The target is the meromycolate extension acyl carrier protein from Alphaproteobacteria, possibly one domain of it: MTREAIFNDLNEIFADVLDLGDLSLTEATIADDVEEWDSLSHIRLVVSIEQHYGFKFTTAEIEALKSVGDLVDCIQKKTG
The starting binder is a nanobody, its residues numbered straight along the chain: EVQLVESGGGLVQAGGSLRLSCVASGIDVEDAPLAWYRQPPGNERDWVATIYVDLAVYADSVKGRFTVSRDNAKNTLYLQMNSLEPEDTATYYCWDEMKGIWGQGTLVTVSS

Here is the predicted structure of the unmutated complex.
């Protein structure tokens, strides 16, 4: 999948899970940039992404995620 | 058809330890995002801990004292509670985040 398509998906998933209206994620977005993105919602986001794309993250992949850009990289690898 | 059954609650003195169990049926605990919540008397349910795969996350109030884990062979979720405080007094519930199912709860009372 293209990075643009993945960002569009993630904007919807994040908005839904975090109960926000509109959200525009960037490559540099990190959890500290989004107040609603905490330890609990992080797991909820992971689960929702897995359901959406039909794959499972490994623990190592989840621990390596520092930014939305890292997340998109990982999704691209697992769906490509 | 999904059921979660908590057990292991009881009376314990402050500083003590207790391990709660949540036996699941209708799901595999290995694959499910499972959580512990607690409801102090007269209050709302508060999130305590969540485990998914090998990831465990905790509320700030319990970090370093509580450990969530599971036994896939027994299809059981655990909450090990150490250094208990009177503020930990609550009914503790097991929760399946994906299915939206609660267990019946198990009462933990911490006396000073």
């Amino acid at each position: 999948m293209t990075r643009e398509a993945i960002f569009n998906d993630l904007n919807e998933i994040f908005a839904d899970v975090l109960d926000l209206g509109d959200l525009s994620l960037t490559e540099a977005t990190i959890a500290d940039d989004v107040e609603e993105w905490d330890s609990l919602s992080h797991i909820r986001l992971v689960v929702s992404i897995e359901q959406h794309y039909g794959f499972k993250f490994t623990t190592a992949e989840i621990e390596a995620l520092k930014s939305v850009g890292d997340l998109v990289d990982c999704i691209q690898k697992k769906t490509g | 058809e999904v059921q979660l059954v908590e057990s292991g609650g009881g009376l314990v003195q402050a500083g003590g330890s207790l391990r709660l169990s949540c036996v699941a049926s209708g799901i595999d605990v290995e694959d499910a995002p499972l959580a512990w919540y607690r409801q102090p008397p007269g209050n709302e349910r508060d999130w305590v801990a969540t485990i998914y795969v090998d990831l465990a996350v905790y509320a700030d109030s319990v970090k370093g004292r509580f450990t969530v884990s599971r036994d896939n062979a027994k299809n059981t979720l655990y909450l090990q509670m150490n250094s208990l405080e009177p503020e930990d007094t609550a009914t503790y519930y097991c929760w399946d985040e994906m299915k939206g199912i609660w267990g019946q709860g198990t009462l933990v009372t911490v006396s000073s």
Every structure and every verdict below is computed, and no experiment stands behind any of them.

Q: Let's begin in CDR2. Is the L55M variant a poorer binder of the target than the baseline, which for now is the starting design?

A: No, it is predicted to be an equivalent binder, so L55 stays in the baseline. L55 sits against the target's T59 and I62. M55 keeps I62 but trades T59 for I43. Around it, V53 picks up T59, and the backbone of D31 gains a hydrogen bond to the target's K56, while Y52 gives up its own bond to K56. Leucine and methionine are both nonpolar and similar in bulk, which probably explains why this greasy patch accepts either one.

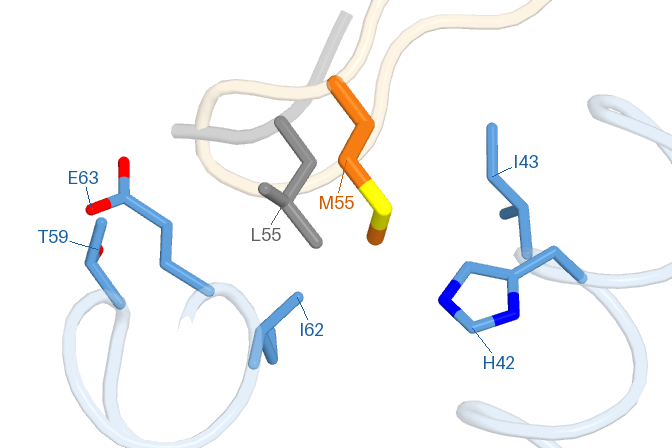
L55M in close-up, with the old side chain in gray, the new one in orange and the target's H42, I43, T59, I62 and E63 in blue. Here and below, any dashes link polar atoms that lie close in one sampled model; the discussion ignores those that don't recur across predictions.

Q: Now move to CDR3. Rank E97W against the baseline: which binds the target more strongly?

A: The baseline, by a wide margin in this prediction, so E97 is kept. In the baseline, E97 lies against the target's R44 and forms a salt bridge with it, negative charge to positive. Tryptophan carries no charge and cannot replace that bridge. The model finds no reliable placement for W97, so its new contacts can't be read. The lost charge pairing is the likeliest reason for the large drop.

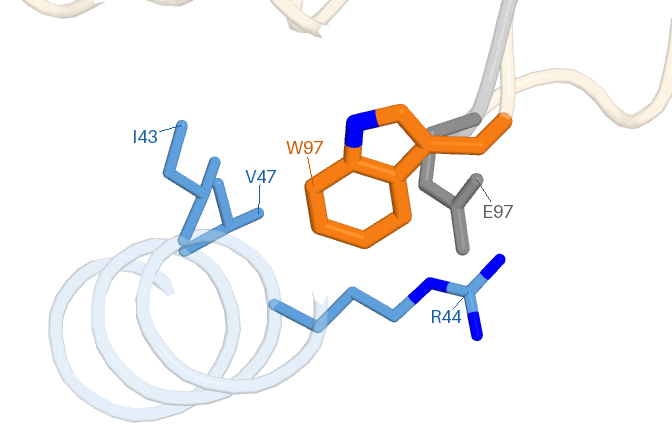
E97W in close-up, the variant laid onto the baseline's pose, with the target's I43, R44 and V47.

Q: Back to CDR2, a little further along the loop. Would V57L likely compromise the hold of the binder on the target?

A: Yes, the prediction is a weaker hold, and V57 remains. V57 nestles against S39 and I43 of the target. Leucine is just as nonpolar but larger, and the model can't settle where the complex would sit with L57 in place. Since the greasy character is unchanged, the added size is the natural suspect, though without a dependable pose that remains an inference.

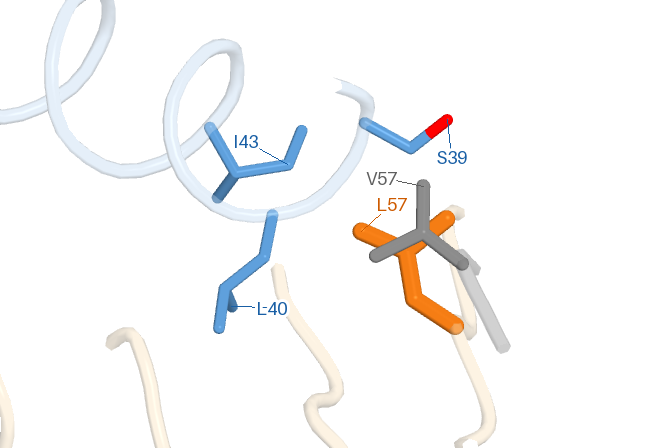
V57L in close-up, with the target's S39, L40 and I43.

Q: What if the same position turns polar? Evaluate the effect of V57Q on the affinity of the binder for the target.

A: Predicted affinity decreases, and the baseline again keeps V57. The valine's contacts with S39 and I43 are the ones at stake. Q57 is both longer than valine and polar, and once more the modelled complex is too uncertain to show what it touches. Either property could hurt beside I43. Size is the one it shares with the leucine of the previous round.

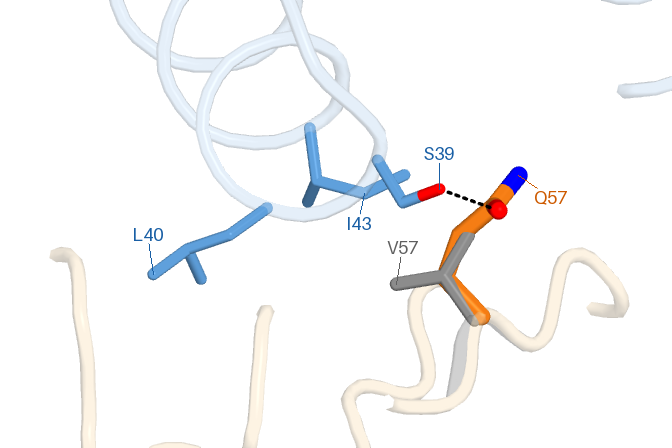
V57Q in close-up, with the target's S39, L40 and I43.

Q: Consider the tyrosine in the middle of CDR2. Could you give me your best estimate of whether Y52R strengthens, weakens or preserves binding to the target?

A: It weakens it, by this computed estimate, so Y52 stays. This is a busy residue: it lies against I43, V47 and E50 of the target and hydrogen-bonds to both E50 and K56. Arginine could in principle pair with the negative E50, but it would also bring a positive charge near the positive K56, and it has no aromatic ring to set against I43 and V47. The pose is unclear, so the balance of those effects is only a plausible reading.

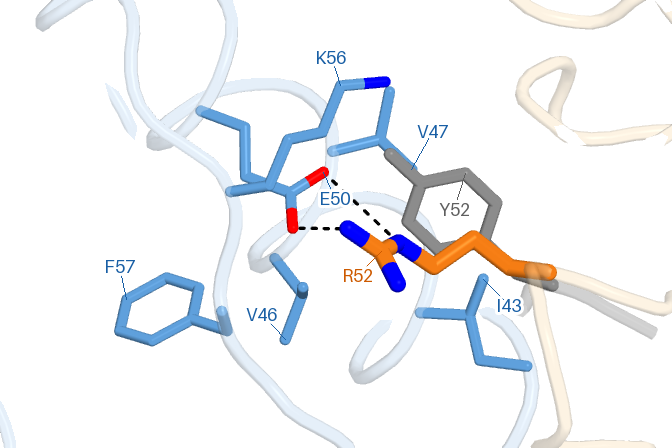
Y52R in close-up, with the target's I43, V46, V47, E50, K56 and F57.

Q: Suppose we keep the ring and remove only the hydroxyl. Is the Y52F variant a poorer binder of the target than the baseline?

A: Yes, a poorer binder, by prediction, and the tyrosine is retained. Phenylalanine has the same aromatic ring, so it could still suit I43 and V47. What it can't do is make the side-chain hydrogen bonds that Y52 offers to E50 and K56. That loss probably accounts for the decline, although the model gives no trustworthy arrangement for F52 to confirm it.

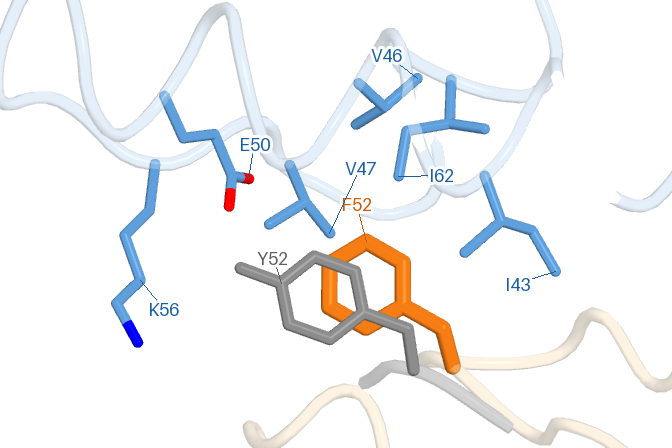
Y52F in close-up, with the target's I43, V46, V47, E50, K56 and I62.

Q: And if we take away the whole side chain? Rank Y52G against the baseline: which binds the target more strongly?

A: The baseline is predicted to bind far more strongly, and Y52 carries on. Glycine has no side chain to lay against I43, V47 and E50, and none to hydrogen-bond with E50 or K56. The ring and the hydroxyl disappear together, which plausibly makes this a heavy loss. Here too, the predicted complex is too unsure to reveal what the loop does instead.

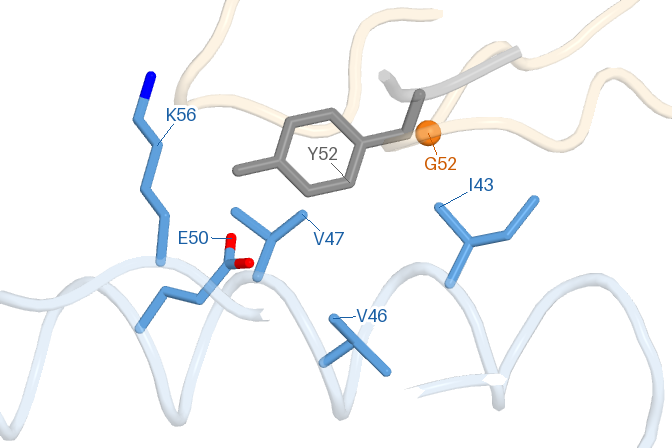
Y52G in close-up, with the target's I43, V46, V47, E50 and K56.

Q: Return to CDR3, next door to E97. Would M98L likely compromise the hold of the binder on the target?

A: Unlikely; the hold is predicted to tighten, and L98 enters the baseline. M98 rests on V47 and Q51 of the target, and L98 rests on the same two residues. Elsewhere, Y52 loses its hydrogen bond to K56 and D54 loses its contact with T59, so the contacts do not explain the gain. One possibility is that leucine, less flexible than methionine, gives up less freedom when it is held against V47.

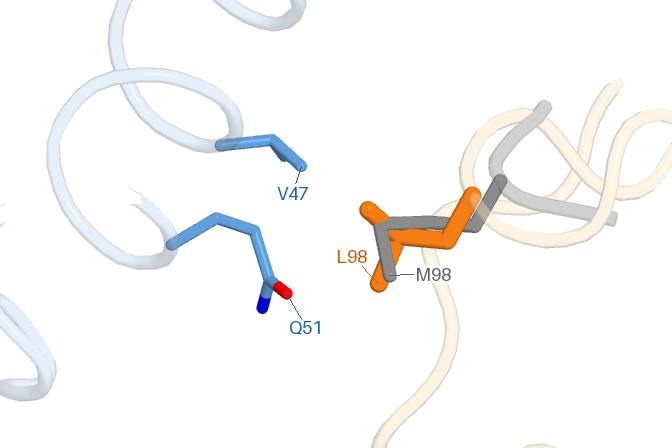
M98L in close-up, with the target's V47 and Q51.

Q: With L98 in the baseline, try the tyrosine again. Evaluate the effect of Y52M on the affinity of the binder for the target.

A: Predicted affinity falls sharply, and the baseline is unchanged. Y52 now hydrogen-bonds to E50 alone, while still lying against I43, V47 and E50. Methionine is nonpolar and could suit I43 and V47, but it has neither the aromatic ring nor the hydroxyl. Losing both is a reasonable explanation for the large drop, and no firm pose emerges for M52 that could test it.

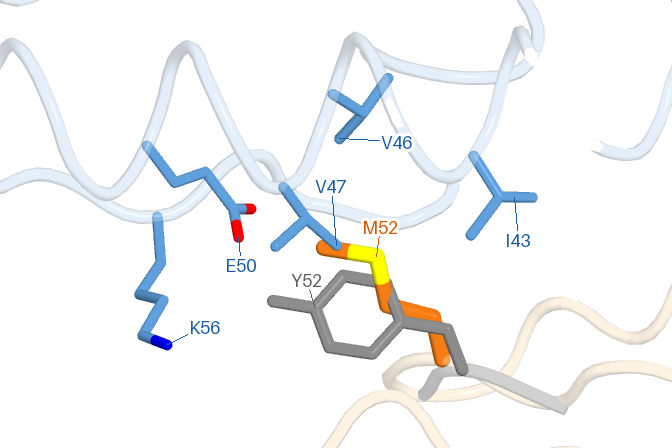
Y52M in close-up, with the target's I43, V46, V47, E50 and K56.

Q: Position 57 comes round again. Could you give me your best estimate of whether V57T strengthens, weakens or preserves binding to the target?

A: It preserves it, by this computed estimate, so the baseline keeps V57. T57 stays on S39 and I43, adds L40, and forms a hydrogen bond to S39. Nearby, T50 reaches L40 and L55 reaches I43. The list of contacts grows, yet the prediction doesn't improve, and the contacts alone don't say why. Threonine is close to valine in size, which may be why nothing is lost.

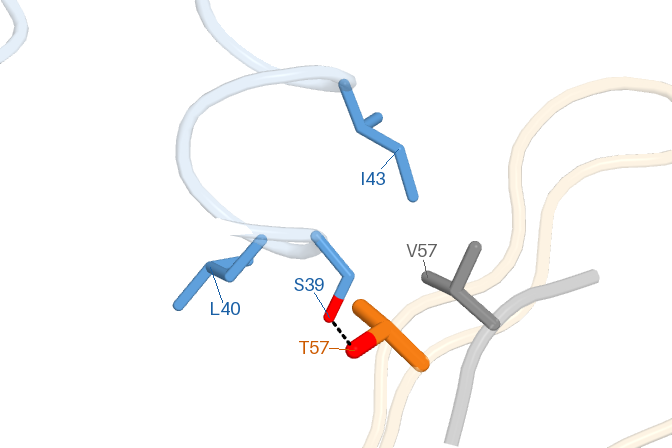
V57T in close-up, with the target's S39, L40 and I43.

Q: Now a long, charged side chain at the same place. Is the V57R variant a poorer binder of the target than the baseline?

A: Yes, it is predicted to be poorer, and V57 holds its place. This time there is a pose to read: R57 still touches S39 and I43, just as V57 does, and W47 gains S39. But Y52 loses its contact with I43. Arginine is much larger than valine, so a likely reading is that it fits awkwardly here and disturbs its neighbor.

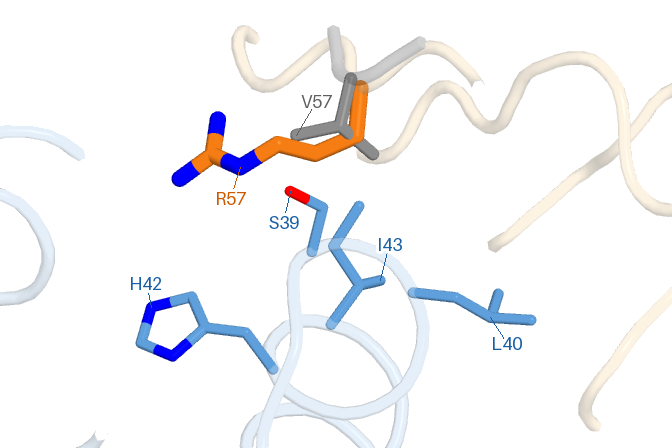
V57R in close-up, with the target's S39, L40, H42 and I43.

Q: We have met the next change before, but the baseline then had M98 and now has L98. Rank V57L against the baseline: which binds the target more strongly?

A: The baseline, in this prediction as in the earlier one, so V57 remains. Now the model does show the arrangement. L57 keeps S39 but loses I43, and T50 loses I43 as well. A larger nonpolar side chain ends up with less nonpolar contact, which supports the idea that extra size is poorly tolerated at this spot.

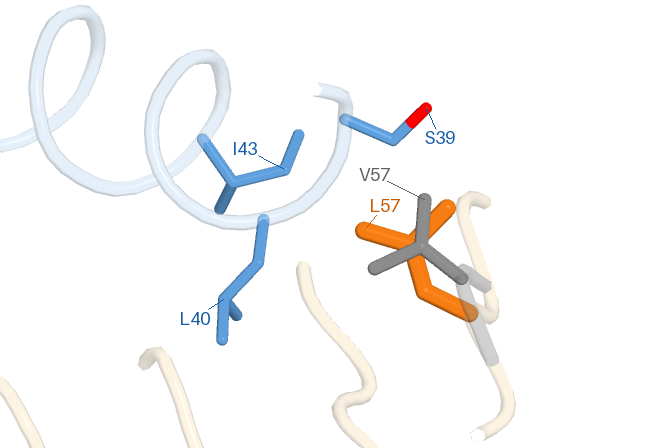
V57L in close-up on the L98 baseline, with the target's S39, L40 and I43.

Q: What about going smaller instead? Would V57A likely compromise the hold of the binder on the target?

A: Unlikely; the hold is predicted to become far tighter, and A57 joins L98 in the baseline. A57 keeps S39 and exchanges I43 for L40. Its neighbors gain: Y52 now reaches V46, and V53 reaches T59 and I62. The one loss is a hydrogen bond from Y37 to R44. The small alanine may let CDR2 settle more snugly on the target, an inference that also agrees with the poor showing of the larger side chains tried here.

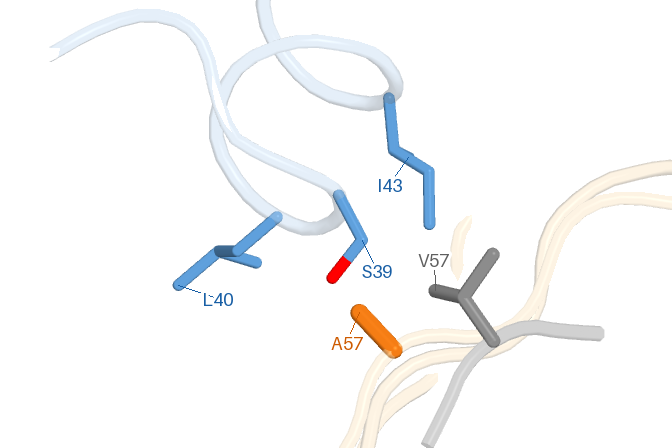
V57A in close-up, with the target's S39, L40 and I43.

Q: Look at the acidic residue in the same loop. Evaluate the effect of D54E on the affinity of the binder for the target.

A: No discernible effect on predicted affinity, so D54 stays. D54 touches T59 but sits near the target's E63, which carries the same negative charge. E54 keeps T59 and adds I62, while V53 loses both of those residues. The charge is identical and still close to E63, so the change neither relieves nor clearly worsens that likely repulsion.

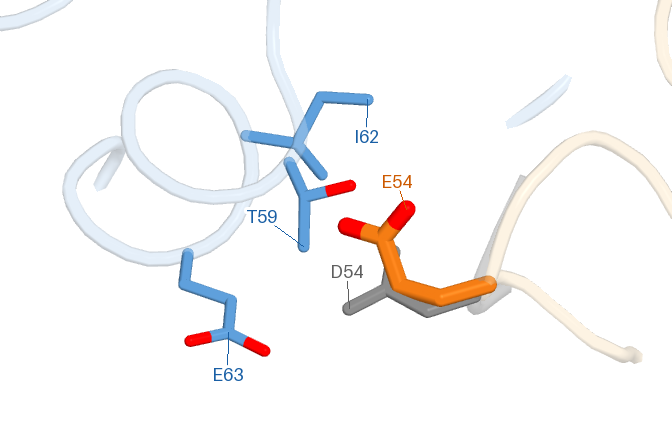
D54E in close-up, with the target's T59, I62 and E63.

Q: Step out to CDR1. Could you give me your best estimate of whether D28T strengthens, weakens or preserves binding to the target?

A: It preserves it, by this computed estimate, and D28 is left in the baseline. Neither D28 nor T28 has a lasting contact with the target. Swapping a negative charge for a small polar group would be expected to matter little at a position so far from the action.

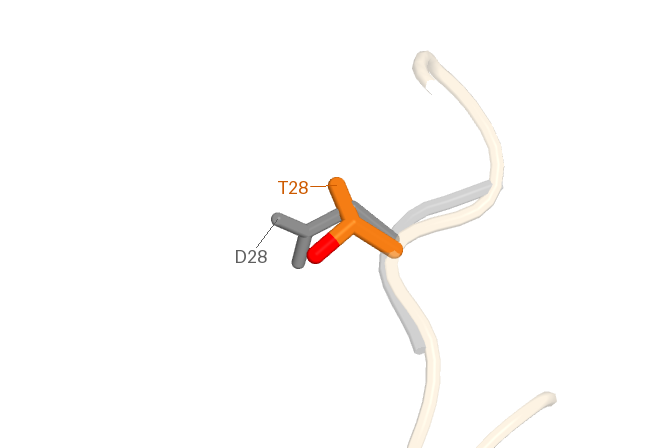
D28T in close-up, where no target residue is near enough to be drawn.

Q: Position 55 returns, with A57 and L98 now around it. Is the L55F variant a poorer binder of the target than the baseline?

A: Yes, far poorer by prediction, so L55 is kept. In this baseline L55 lies against H42, I43 and I62. F55 keeps the two isoleucines but loses H42. Y37 regains its hydrogen bond to R44 and D54 forms one to T59, yet Y52 loses V46 and V53 loses T59 and I62. The bulkier ring probably upsets the fit of the surrounding loop.

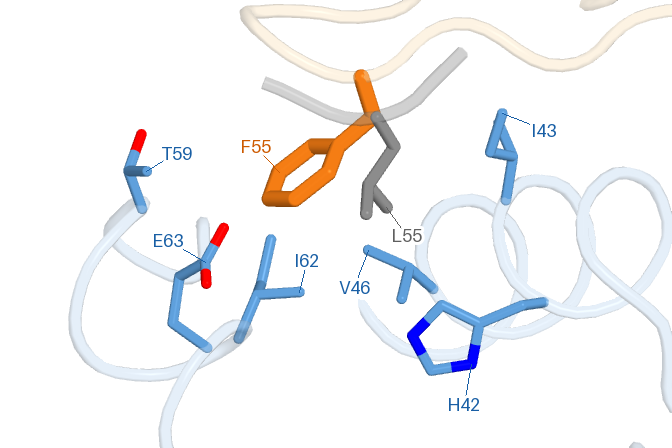
L55F in close-up, with the target's H42, I43, V46, T59, I62 and E63.

Q: If bulk is a problem, does trimming help? Rank L55A against the baseline: which binds the target more strongly?

A: The baseline, again by a large predicted margin, and L55 stays. A55 holds only I43, giving up H42 and I62. The changes around it match those of the last round: hydrogen bonds appear from Y37 to R44 and from D54 to T59, while Y52 loses V46 and V53 loses T59 and I62. Alanine is likely too small to fill the space that leucine covers.

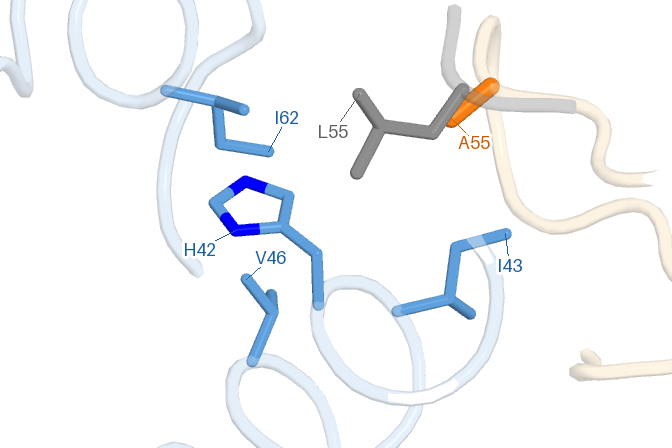
L55A in close-up, with the target's H42, I43, V46 and I62.

Q: And the largest side chain of all? Would L55W likely compromise the hold of the binder on the target?

A: Yes, the hold is predicted to be far weaker, and the baseline doesn't move. W55 touches I43 and I62 and adds V46, but loses H42. D54 gains a hydrogen bond to T59, while Y52 gives up V46 and V53 again loses T59 and I62. The tryptophan seems to take V46 at its neighbor's expense, and its size is the probable cause.

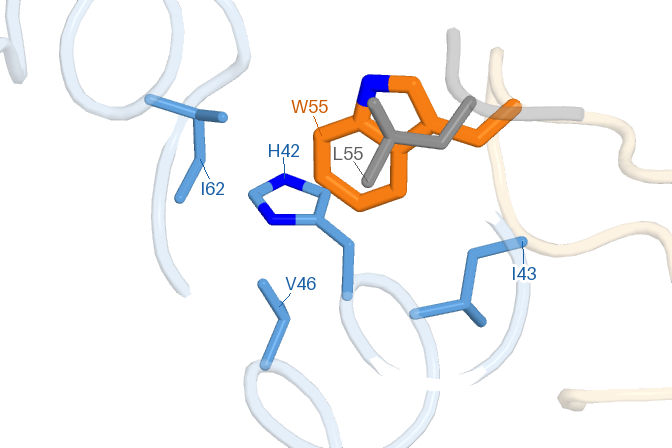
L55W in close-up, with the target's H42, I43, V46 and I62.

Q: Finish in CDR3. Evaluate the effect of L98F on the affinity of the binder for the target.

A: Predicted affinity decreases, so L98 stays. F98 lies against V47 and Q51 exactly as L98 does, and the backbone of D31 even gains a hydrogen bond to K56. The contacts therefore don't account for the decline. The larger, rigid aromatic ring may simply fit this spot less well than leucine.

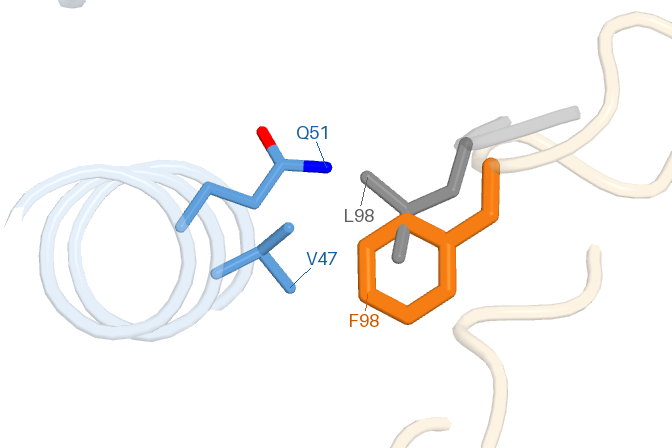
L98F in close-up, with the target's V47 and Q51.

The best design overall is thus the start with M98L and V57A, predicted to bind far better than the start: EVQLVESGGGLVQAGGSLRLSCVASGIDVEDAPLAWYRQPPGNERDWVATIYVDLAAYADSVKGRFTVSRDNAKNTLYLQMNSLEPEDTATYYCWDELKGIWGQGTLVTVSS

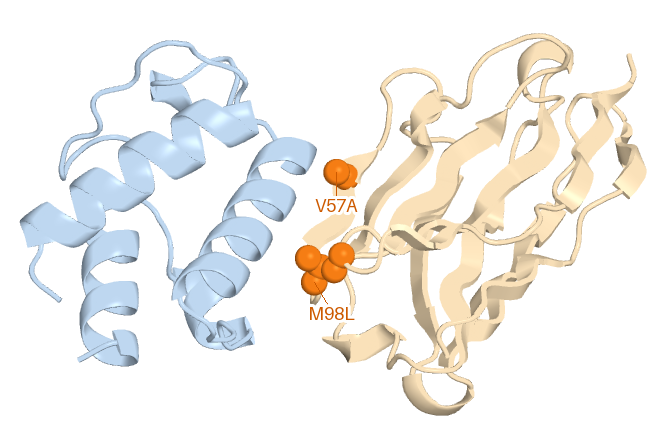
The whole final complex, target in pale blue and binder in pale orange, with the side chains that differ from the start as orange spheres.

So what does this target want from a binder? The predictions favor a CDR2 that lies closely on a mostly nonpolar helical surface, with CDR3 adding one charged anchor and one greasy contact.

At position 52 they favor tyrosine. Its ring lies against the target's I43, V46 and V47, and its hydroxyl can hydrogen-bond to E50. Removing the hydroxyl alone costs binding, and removing the ring as well, with glycine or methionine, costs far more. Arginine doesn't substitute either.

At position 57 they favor a small side chain beside S39 and L40. Alanine does best, valine and threonine come out level with each other, and leucine, glutamine and arginine all fall behind. Avoid bulk here, even when it is nonpolar.

At position 55 they favor a mid-sized nonpolar side chain against H42, I43 and I62. Leucine serves well, while alanine, phenylalanine and tryptophan do far worse. Methionine matched leucine, but only in the starting design, so its standing beside A57 and L98 is unknown.

In CDR3, keep a negative charge at position 97 to pair with the target's R44. The one replacement tried there, an uncharged tryptophan, fares very badly. At position 98, leucine is favored over methionine and phenylalanine against V47 and Q51, for reasons the contacts leave open.

Some positions teach less. D54 and glutamate are interchangeable near T59, and since both are negative, the runs don't show whether losing the charge near E63 would help. D28 lies away from the interface, and its one change makes no visible difference. P33, W47, T50 and V53 also touch the target in the final model, but none of them was varied, so their importance is suggested by their contacts alone.

One habit is worth taking away: don't judge a change by its own contacts only. V57A gives a small side chain to the interface and its neighbors gain contacts, while V57T adds a hydrogen bond and is predicted to gain nothing.